# Substitutions in a nanobody designed against RsfS

Target, the ribosomal silencing factor RsfS from Pseudomonadota: MNLDAAKAKTVISPDELHALIMTSLDEDKGEEIVSIPLAGKTSIADYMVVASGRSSRQVASMAQKMVERIKKAGRSAKVEGLTNADWVLVDAEDVIVHIFRPEVRTFYNLERMWSFGEDEKA

Starting nanobody (VHH): QLQLQESGPGLVKPSETLSLTCTVSGGSVSSSDYIWGWIRQPPGKGLEWIGHINHRGITNYNPSLENRVTISVDTSKNQFSLKLSSVTAADTAVYYCARGKLLLIIGPHGREDYRGQGTLVTVSS

Backbone model:
């Protein structure tokens, strides 16, 4: 039996979850939103998404609303870092989301660790 | 089951280099899914992230320490190591090696999923 929306809530695919997350960040005015597909690079997740918020309050709000939207879609997510909200991690299993204050994002420059293969130079 | 074991001298003289090795068993430092890091806890203080290294040898260091820190990996021995140069009494701490998922980063807001038992290093004349 094919799983149609008319019969029951379907579990959204990793690509549908990714689109939901990208839309969530955009709706909440996230800045510098970057998506990194991970197929063939790691088994931990299908996508990593990085975004910035203008303030710790906005970073926290973006993360909390994202988790709510993920739950409404039938998936789950874990959140870390909400206390200070300089850097918040949303672990939605198939999609990993990092939301930063801009200065924290620049200071750590952690995206280079996640750029598989880009640092290979002769 | 994964185990991480720190080893190295427990006493280091000021201005010298602190050198520690983490031996990994039950897992591989070559795995592209994981990142390997060092964390320390000075007496009476909270945990401080030192840095981490991935399977390809790419490192990221705590900016407050980066000019004194070298982390390296030795895949043939399934080990990774820490060197911290020009130590002072302020570098006295319990040092832990750790593993985390690459995408979840070992650091102030990321999480390790395994940490060693820790080894005290005292910097003293």
């Amino acid at each position: 039996m094919n799983l149609d929306a008319a019969k029951a809530k379907t579990v959204i695919s990793p690509d549908e979850l990714h689109a939901l997350i990208m839309t969530s960040l955009d709706e909440d005015k996230g800045e510098e939103i970057v998506s990194i597909p991970l197929a063939g690079k790691t088994s931990i997740a299908d996508y990593m998404v990085v975004a910035s918020g203008r303030s710790s309050r906005q970073v926290a709000s973006m993360a909390q609303k994202m988790v709510e939207r993920i739950k409404k879609a039938g998936r789950s997510a874990k959140v870390e870092g909400l206390t200070n909200a300089d850097w918040v991690l949303v672990d939605a299993e198939d999609v990993i989301v990092h939301i930063f204050r801009p200065e924290v994002r620049t200071f750590y420059n952690l995206e280079r660790m996640w750029s598989f293969g880009e640092d290979e130079k002769a | 089951q994964l185990q991480l074991q720190e080893s190295g001298p427990g006493l280091v003289k000021p201005s010298e280099t602190l050198s520690l090795t983490c031996t990994v068993s039950g897992g591989s430092v070559s795995s592209s899914d994981y990142i390997w890091g060092w964390i320390r806890q000075p007496p009476g203080k909270g945990l401080e992230w030192i840095g981490h290294i991935n399977h390809r040898g790419i490192t990221n260091y705590n900016p407050s320490l980066e000019n004194r820190v070298t982390i390296s990996v030795d895949t043939s021995k399934n080990q990774f190591s820490l060197k911290l140069s020009s130590v002072t009494a302020a570098d006295t701490a319990v040092y832990y090696c750790a593993r985390g998922k690459l995408l979840l980063i070992i650091g102030p807001h990321g999480r390790e999923d395994y940490r060693g038992q820790g080894t005290l290093v005292t910097v003293s004349s």

The site combined a loop (K41 to A45), a largely hydrophobic sheet bearing acidic E80 and D91, and a helical stretch (F107 to W114) followed by F116. The nanobody's CDR1 met the loop, CDR2 lay along the helical stretch, and CDR3 reached across the sheet. Both chains are numbered sequentially, not by an antibody scheme, and all substitutions were in the nanobody. The structures and binding effects described here were predicted by computation, not measured in experiments.

1. The first mutant was R56N/H109L. R56 in CDR2 had rested against target G117, and H109 in CDR3 against target W87. The mutant ranked about level with the start, which was kept. Neither new residue held a steady contact, but nanobody I106 now met target W87, V88 and L89, perhaps compensating.

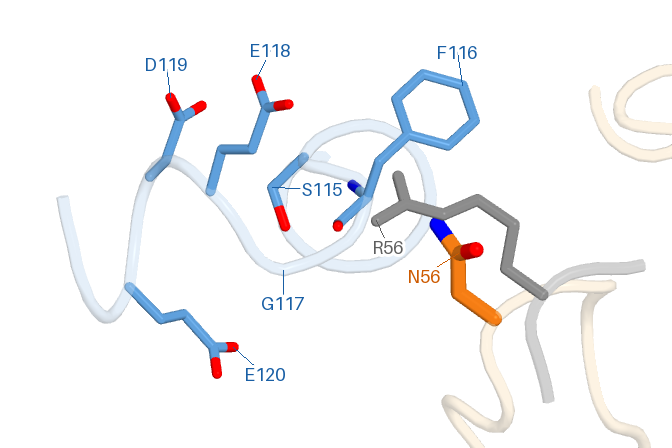
R56N near target F116 and G117, with the old side chain gray, the new one orange and target residues blue. Dashes in these pictures mark polar contacts in a single prediction; a bond that most other predictions lack is treated as absent in the text.

2. R56S/I105G replaced the same arginine and a CDR3 isoleucine that had packed against target W87, L110 and W114. Predicted binding was essentially unchanged, and the start was retained. Both positions lost steady contact. New interactions, including a hydrogen bond from nanobody N60 to the target N109 backbone, may have offset this.

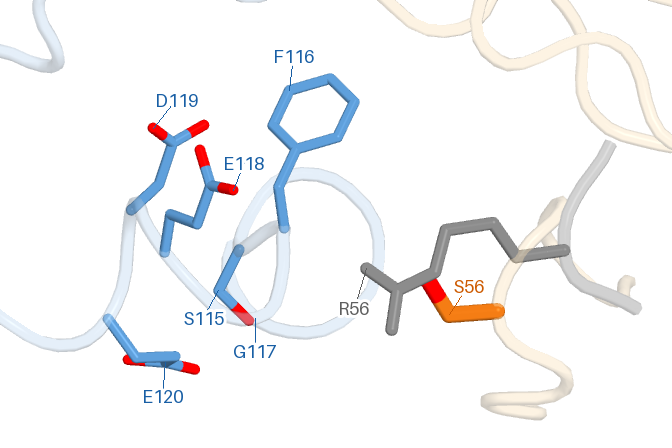
R56S beside target residues S115 to E120.

3. In D33F/I58V, the CDR1 aspartate had hydrogen-bonded to target T42 and S43 and touched I44, while I58 had met target R112 and M113. The result was a predicted loss. The mutant could not be placed reliably, so its contacts were unknown. Phenylalanine cannot supply the aspartate's hydrogen bonds, a plausible cause, although I58V may have contributed.

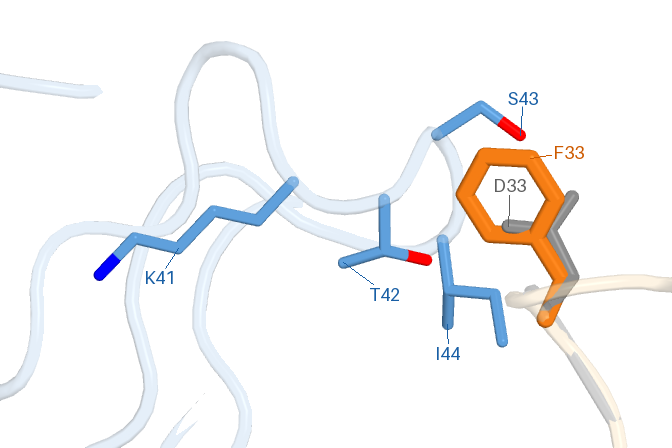
D33F overlaid on the earlier pose, beside target K41 to I44.

4. I53L/R56I altered CDR2, where I53 had no steady contact and R56 touched target G117. The pair was predicted to strengthen binding and became the best design so far. L53 grazed target M113 and I56 packed against target F116. The pose shifted: nanobody H55 gained contact with target W114 and a hydrogen bond to the K41 backbone, while some CDR3 contacts were lost. A better seating of CDR2 may explain the gain.

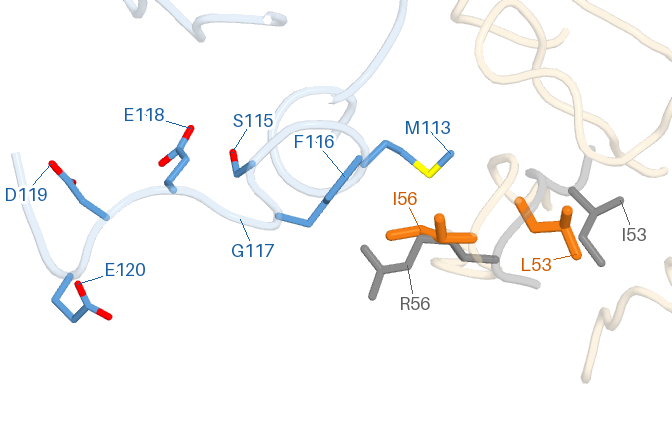
I53L/R56I with target M113 and S115 to E120.

5. I58Q/N60R was made on this new background. I58 had lain against target F116, and N60 had touched target M113 and hydrogen-bonded to R112 and the backbone of Y108 and N109. This mutant ranked far lower and had no dependable pose. Arginine may be too long for the asparagine's bonding geometry, and glutamine less suited to an aromatic neighbor.

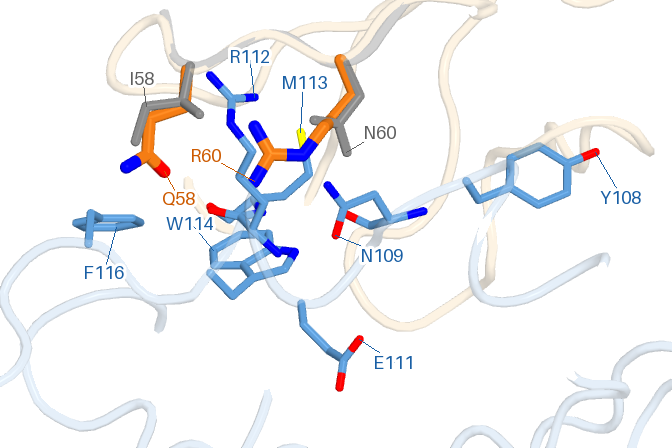
I58Q/N60R overlaid on the earlier pose, near target Y108, N109, R112 and F116.

6. L53V/L102T replaced a leucine grazing target M113 and a CDR3 leucine packed against target I44 and W114. The ranking hardly moved, and neither substitution was kept. V53 still grazed M113, while T102 retained both partners and added target T42, suggesting that position 102 did not need a large side chain.

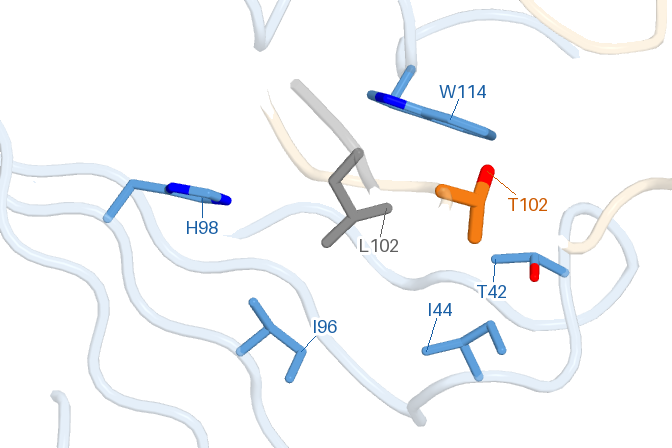
L102T among target T42, I44 and W114.

7. Before I56W/T59L, I56 had contacted target F116 and the T59 backbone had hydrogen-bonded to target R112. The substitutions were predicted to weaken binding. Both interactions survived, and W56 also reached target K41 and W114, but nanobody H55 lost its contacts with those two residues. The bulky tryptophan may have displaced its neighbor.

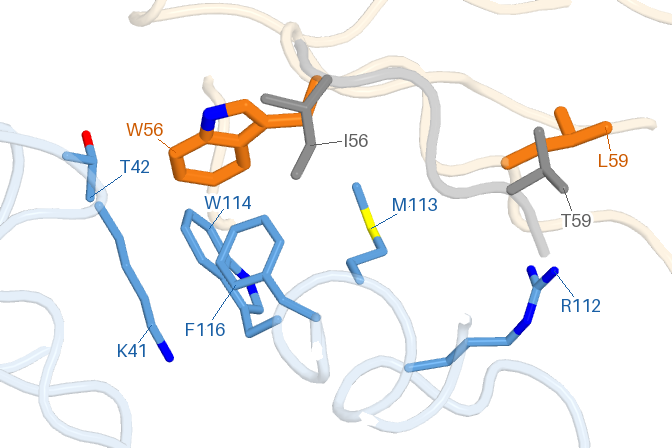
I56W/T59L with target K41, R112, W114 and F116.

8. S32L/L103I changed two residues with only light contacts in the best design so far, S32 with target T42 and L103 with target H98 and L110. A large predicted loss followed. No reliable pose emerged, and the sparse earlier contacts did not explain the size of the effect.

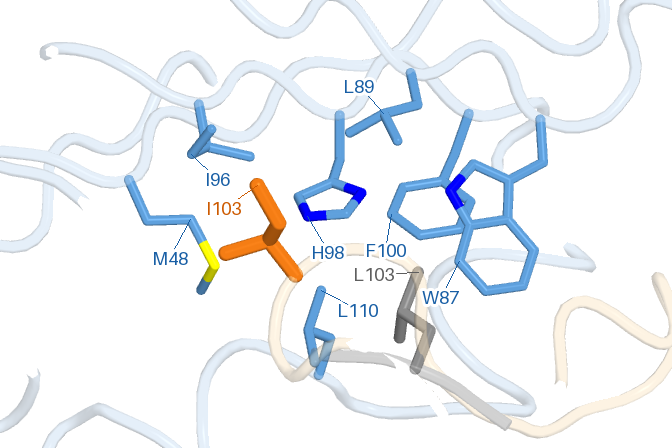
L103I overlaid on the earlier pose, near target M48, I96, H98 and L110.

9. I58F/L103I paired the same CDR3 substitution with replacement of the isoleucine on target F116. It ranked lower than the best design so far. F58 stayed on F116, and I103 met target I44 and I96 and made a backbone hydrogen bond to H98. However, nanobody H55 lost target K41 and W114, and L102 lost target I44. These losses may have outweighed the new contacts.

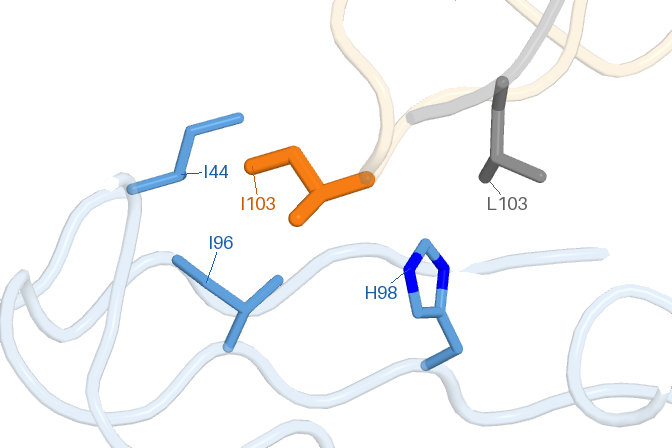
L103I with target I44, I96 and H98, the old binder overlaid on the new pose.

10. In N54L/L103V, N54 had packed against target M113 and hydrogen-bonded to its backbone, while L103 had brushed target H98 and L110. Binding was predicted to weaken sharply, and the pose was uncertain. Loss of the asparagine's hydrogen bond could have been responsible, as could β-branching at 103, a feature shared with mutants 8 and 9.

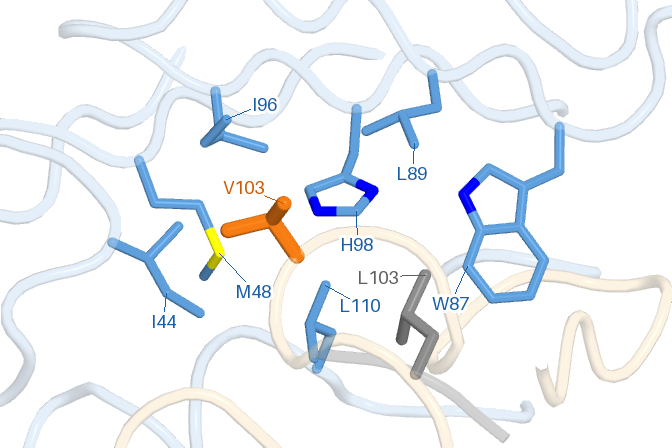
L103V overlaid on the earlier pose, near target I44, I96, H98 and L110.

11. T59D/L102A replaced the threonine whose backbone bonded to target R112 and the leucine against target I44 and W114. This gave a predicted gain, and both substitutions were carried forward. D59 kept the backbone bond and added a salt bridge to R112, while A102 still touched W114. Charge pairing was a likely contributor, although nanobody N54 and L103 also gained packing and neither substitution was tested alone.

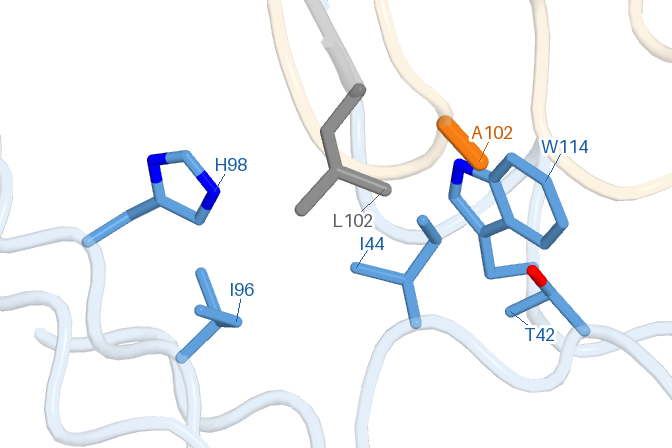
L102A among target T42, I44 and W114.

12. S32T/L53V came next. The S32 backbone had by now formed a hydrogen bond to target T42, and L53 lightly touched target M113. The mutant ranked lower. T32 only skimmed target K41, T42 and W114, and V53 had no steady contact. Because L53V had been tolerated in mutant 6, the lost hydrogen bond seemed the likelier cause, though the backgrounds differed.

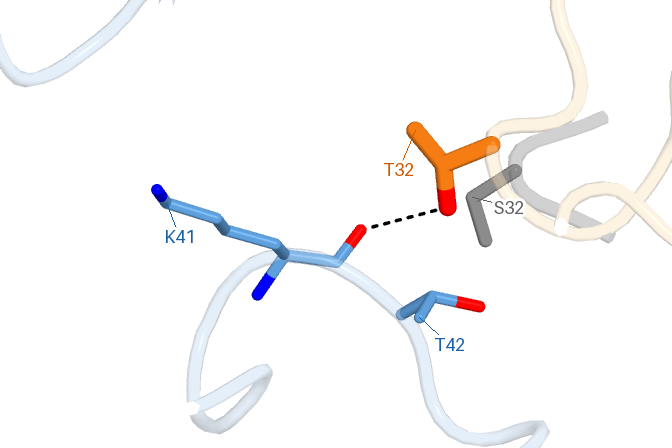
S32T beside target K41 and T42.

13. N60K/R111Y exchanged the asparagine bonded to target Y108, N109 and R112, and a CDR3 arginine salt-bridged to target E80. The predicted loss was large, with no trustworthy placement of the mutant. Lysine probably could not reproduce the short amide's hydrogen bonds, and tyrosine lacks the charge for a salt bridge.

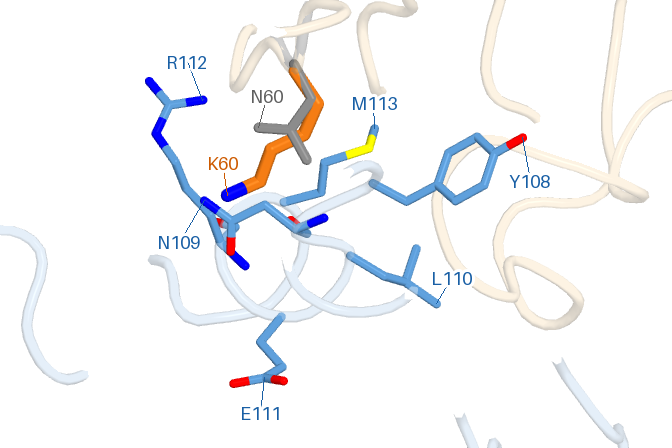
N60K overlaid on the earlier pose, beside target Y108 to M113.

14. I56R/L104R returned arginine to position 56, where isoleucine had touched target F116, and replaced a leucine lying on target L89. The mutant ranked higher and became the best design so far. Both arginines preserved that packing and added salt bridges, R56 to target E120 and R104 to target D91. Arginine probably suited these sites because its aliphatic stem can cover hydrophobic surface while its tip reaches an acid.

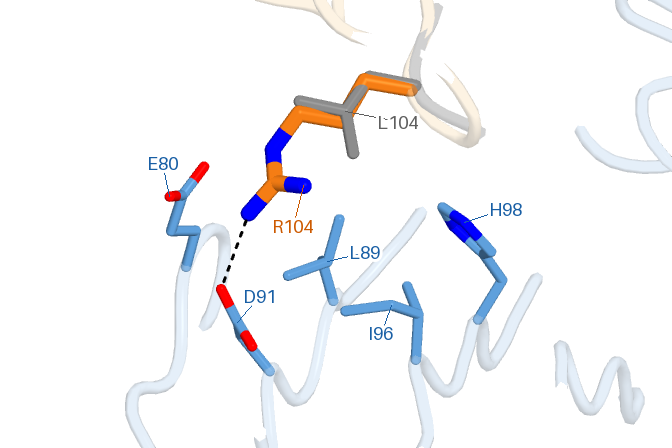
L104R with target E80, L89 and D91.

15. H109I/G110V altered adjacent CDR3 residues. H109 had packed against and hydrogen-bonded to target Y108, and G110 had grazed target W87. The pair was predicted to weaken binding greatly. I109 made no steady contact, V110 only brushed target E80, and the pose shifted, costing contacts at nanobody W49, H55 and I58. Losing the Y108 bond or glycine's backbone freedom may have repositioned the loop. Replacement of H109 had been tolerated in mutant 1, before that bond formed.

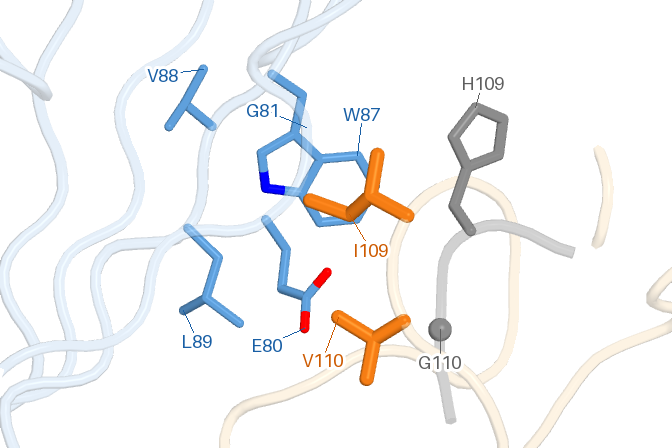
H109I/G110V near target E80 and W87, the old binder overlaid on the new pose.

16. D59P/N60H replaced the aspartate paired with target R112 and the asparagine bonded to target Y108, N109 and R112. It ranked lower. H60 hydrogen-bonded to the backbone of target F107 and Y108, but P59 merely grazed target M113, and neither held R112. Proline has neither a charge nor a backbone NH, so release of R112 was a plausible cause. Nanobody D33 also lost its bond to target T42.

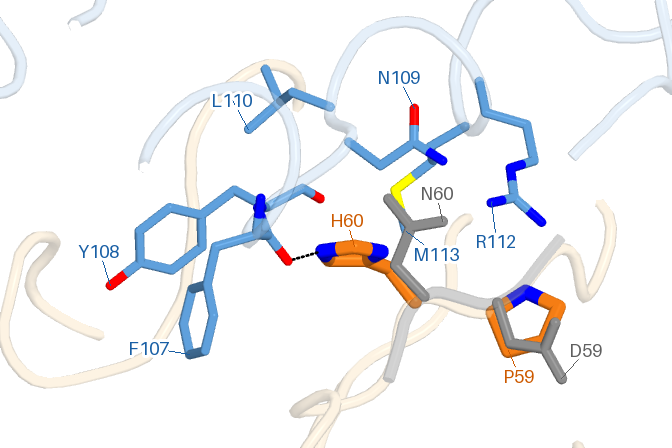
D59P/N60H with target F107, Y108, N109, R112 and M113.

The best design overall was mutant 14, which differed from the start by I53L/T59D/L102A/L104R. It ranked far higher than the start, and its interface was predicted with confidence.

Final nanobody: QLQLQESGPGLVKPSETLSLTCTVSGGSVSSSDYIWGWIRQPPGKGLEWIGHLNHRGIDNYNPSLENRVTISVDTSKNQFSLKLSSVTAADTAVYYCARGKALRIIGPHGREDYRGQGTLVTVSS

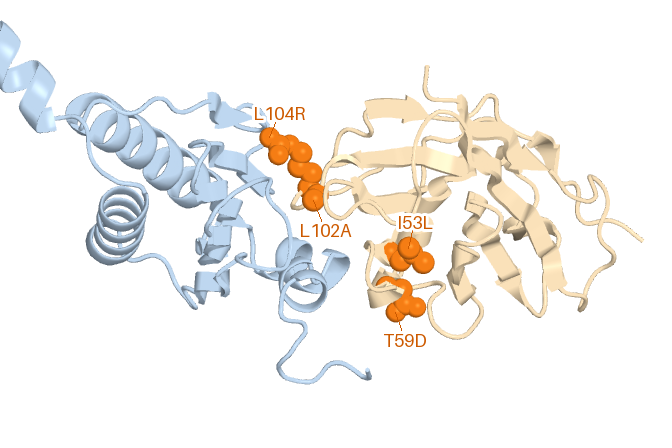
The final complex, with RsfS pale blue, the nanobody pale orange and side chains that differ from the start as orange spheres.

For RsfS, the predictions favored hydrophobic packing bordered by complementary charges. In the final design, nanobody L103 lay among target L38, I44, M48, I96 and W114, and I58 covered target M113 and F116, while a small residue sufficed at 102. The favored charges were an acid at 59 facing target R112, and arginines at 56 and 104 facing target E120 and D91. Compact polar residues supplied the hydrogen bonds: S32, D33 and H55 to the target loop, and N54, N60 and H109 to the helical stretch.

The predictions disfavored mutants with larger residues at 60, β-branched residues at 103, hydrophobic replacements at 33 or 54, tryptophan at 56, proline at 59, or branched residues at both 109 and 110. Because substitutions were always made in pairs, these preferences at individual positions remain inferences.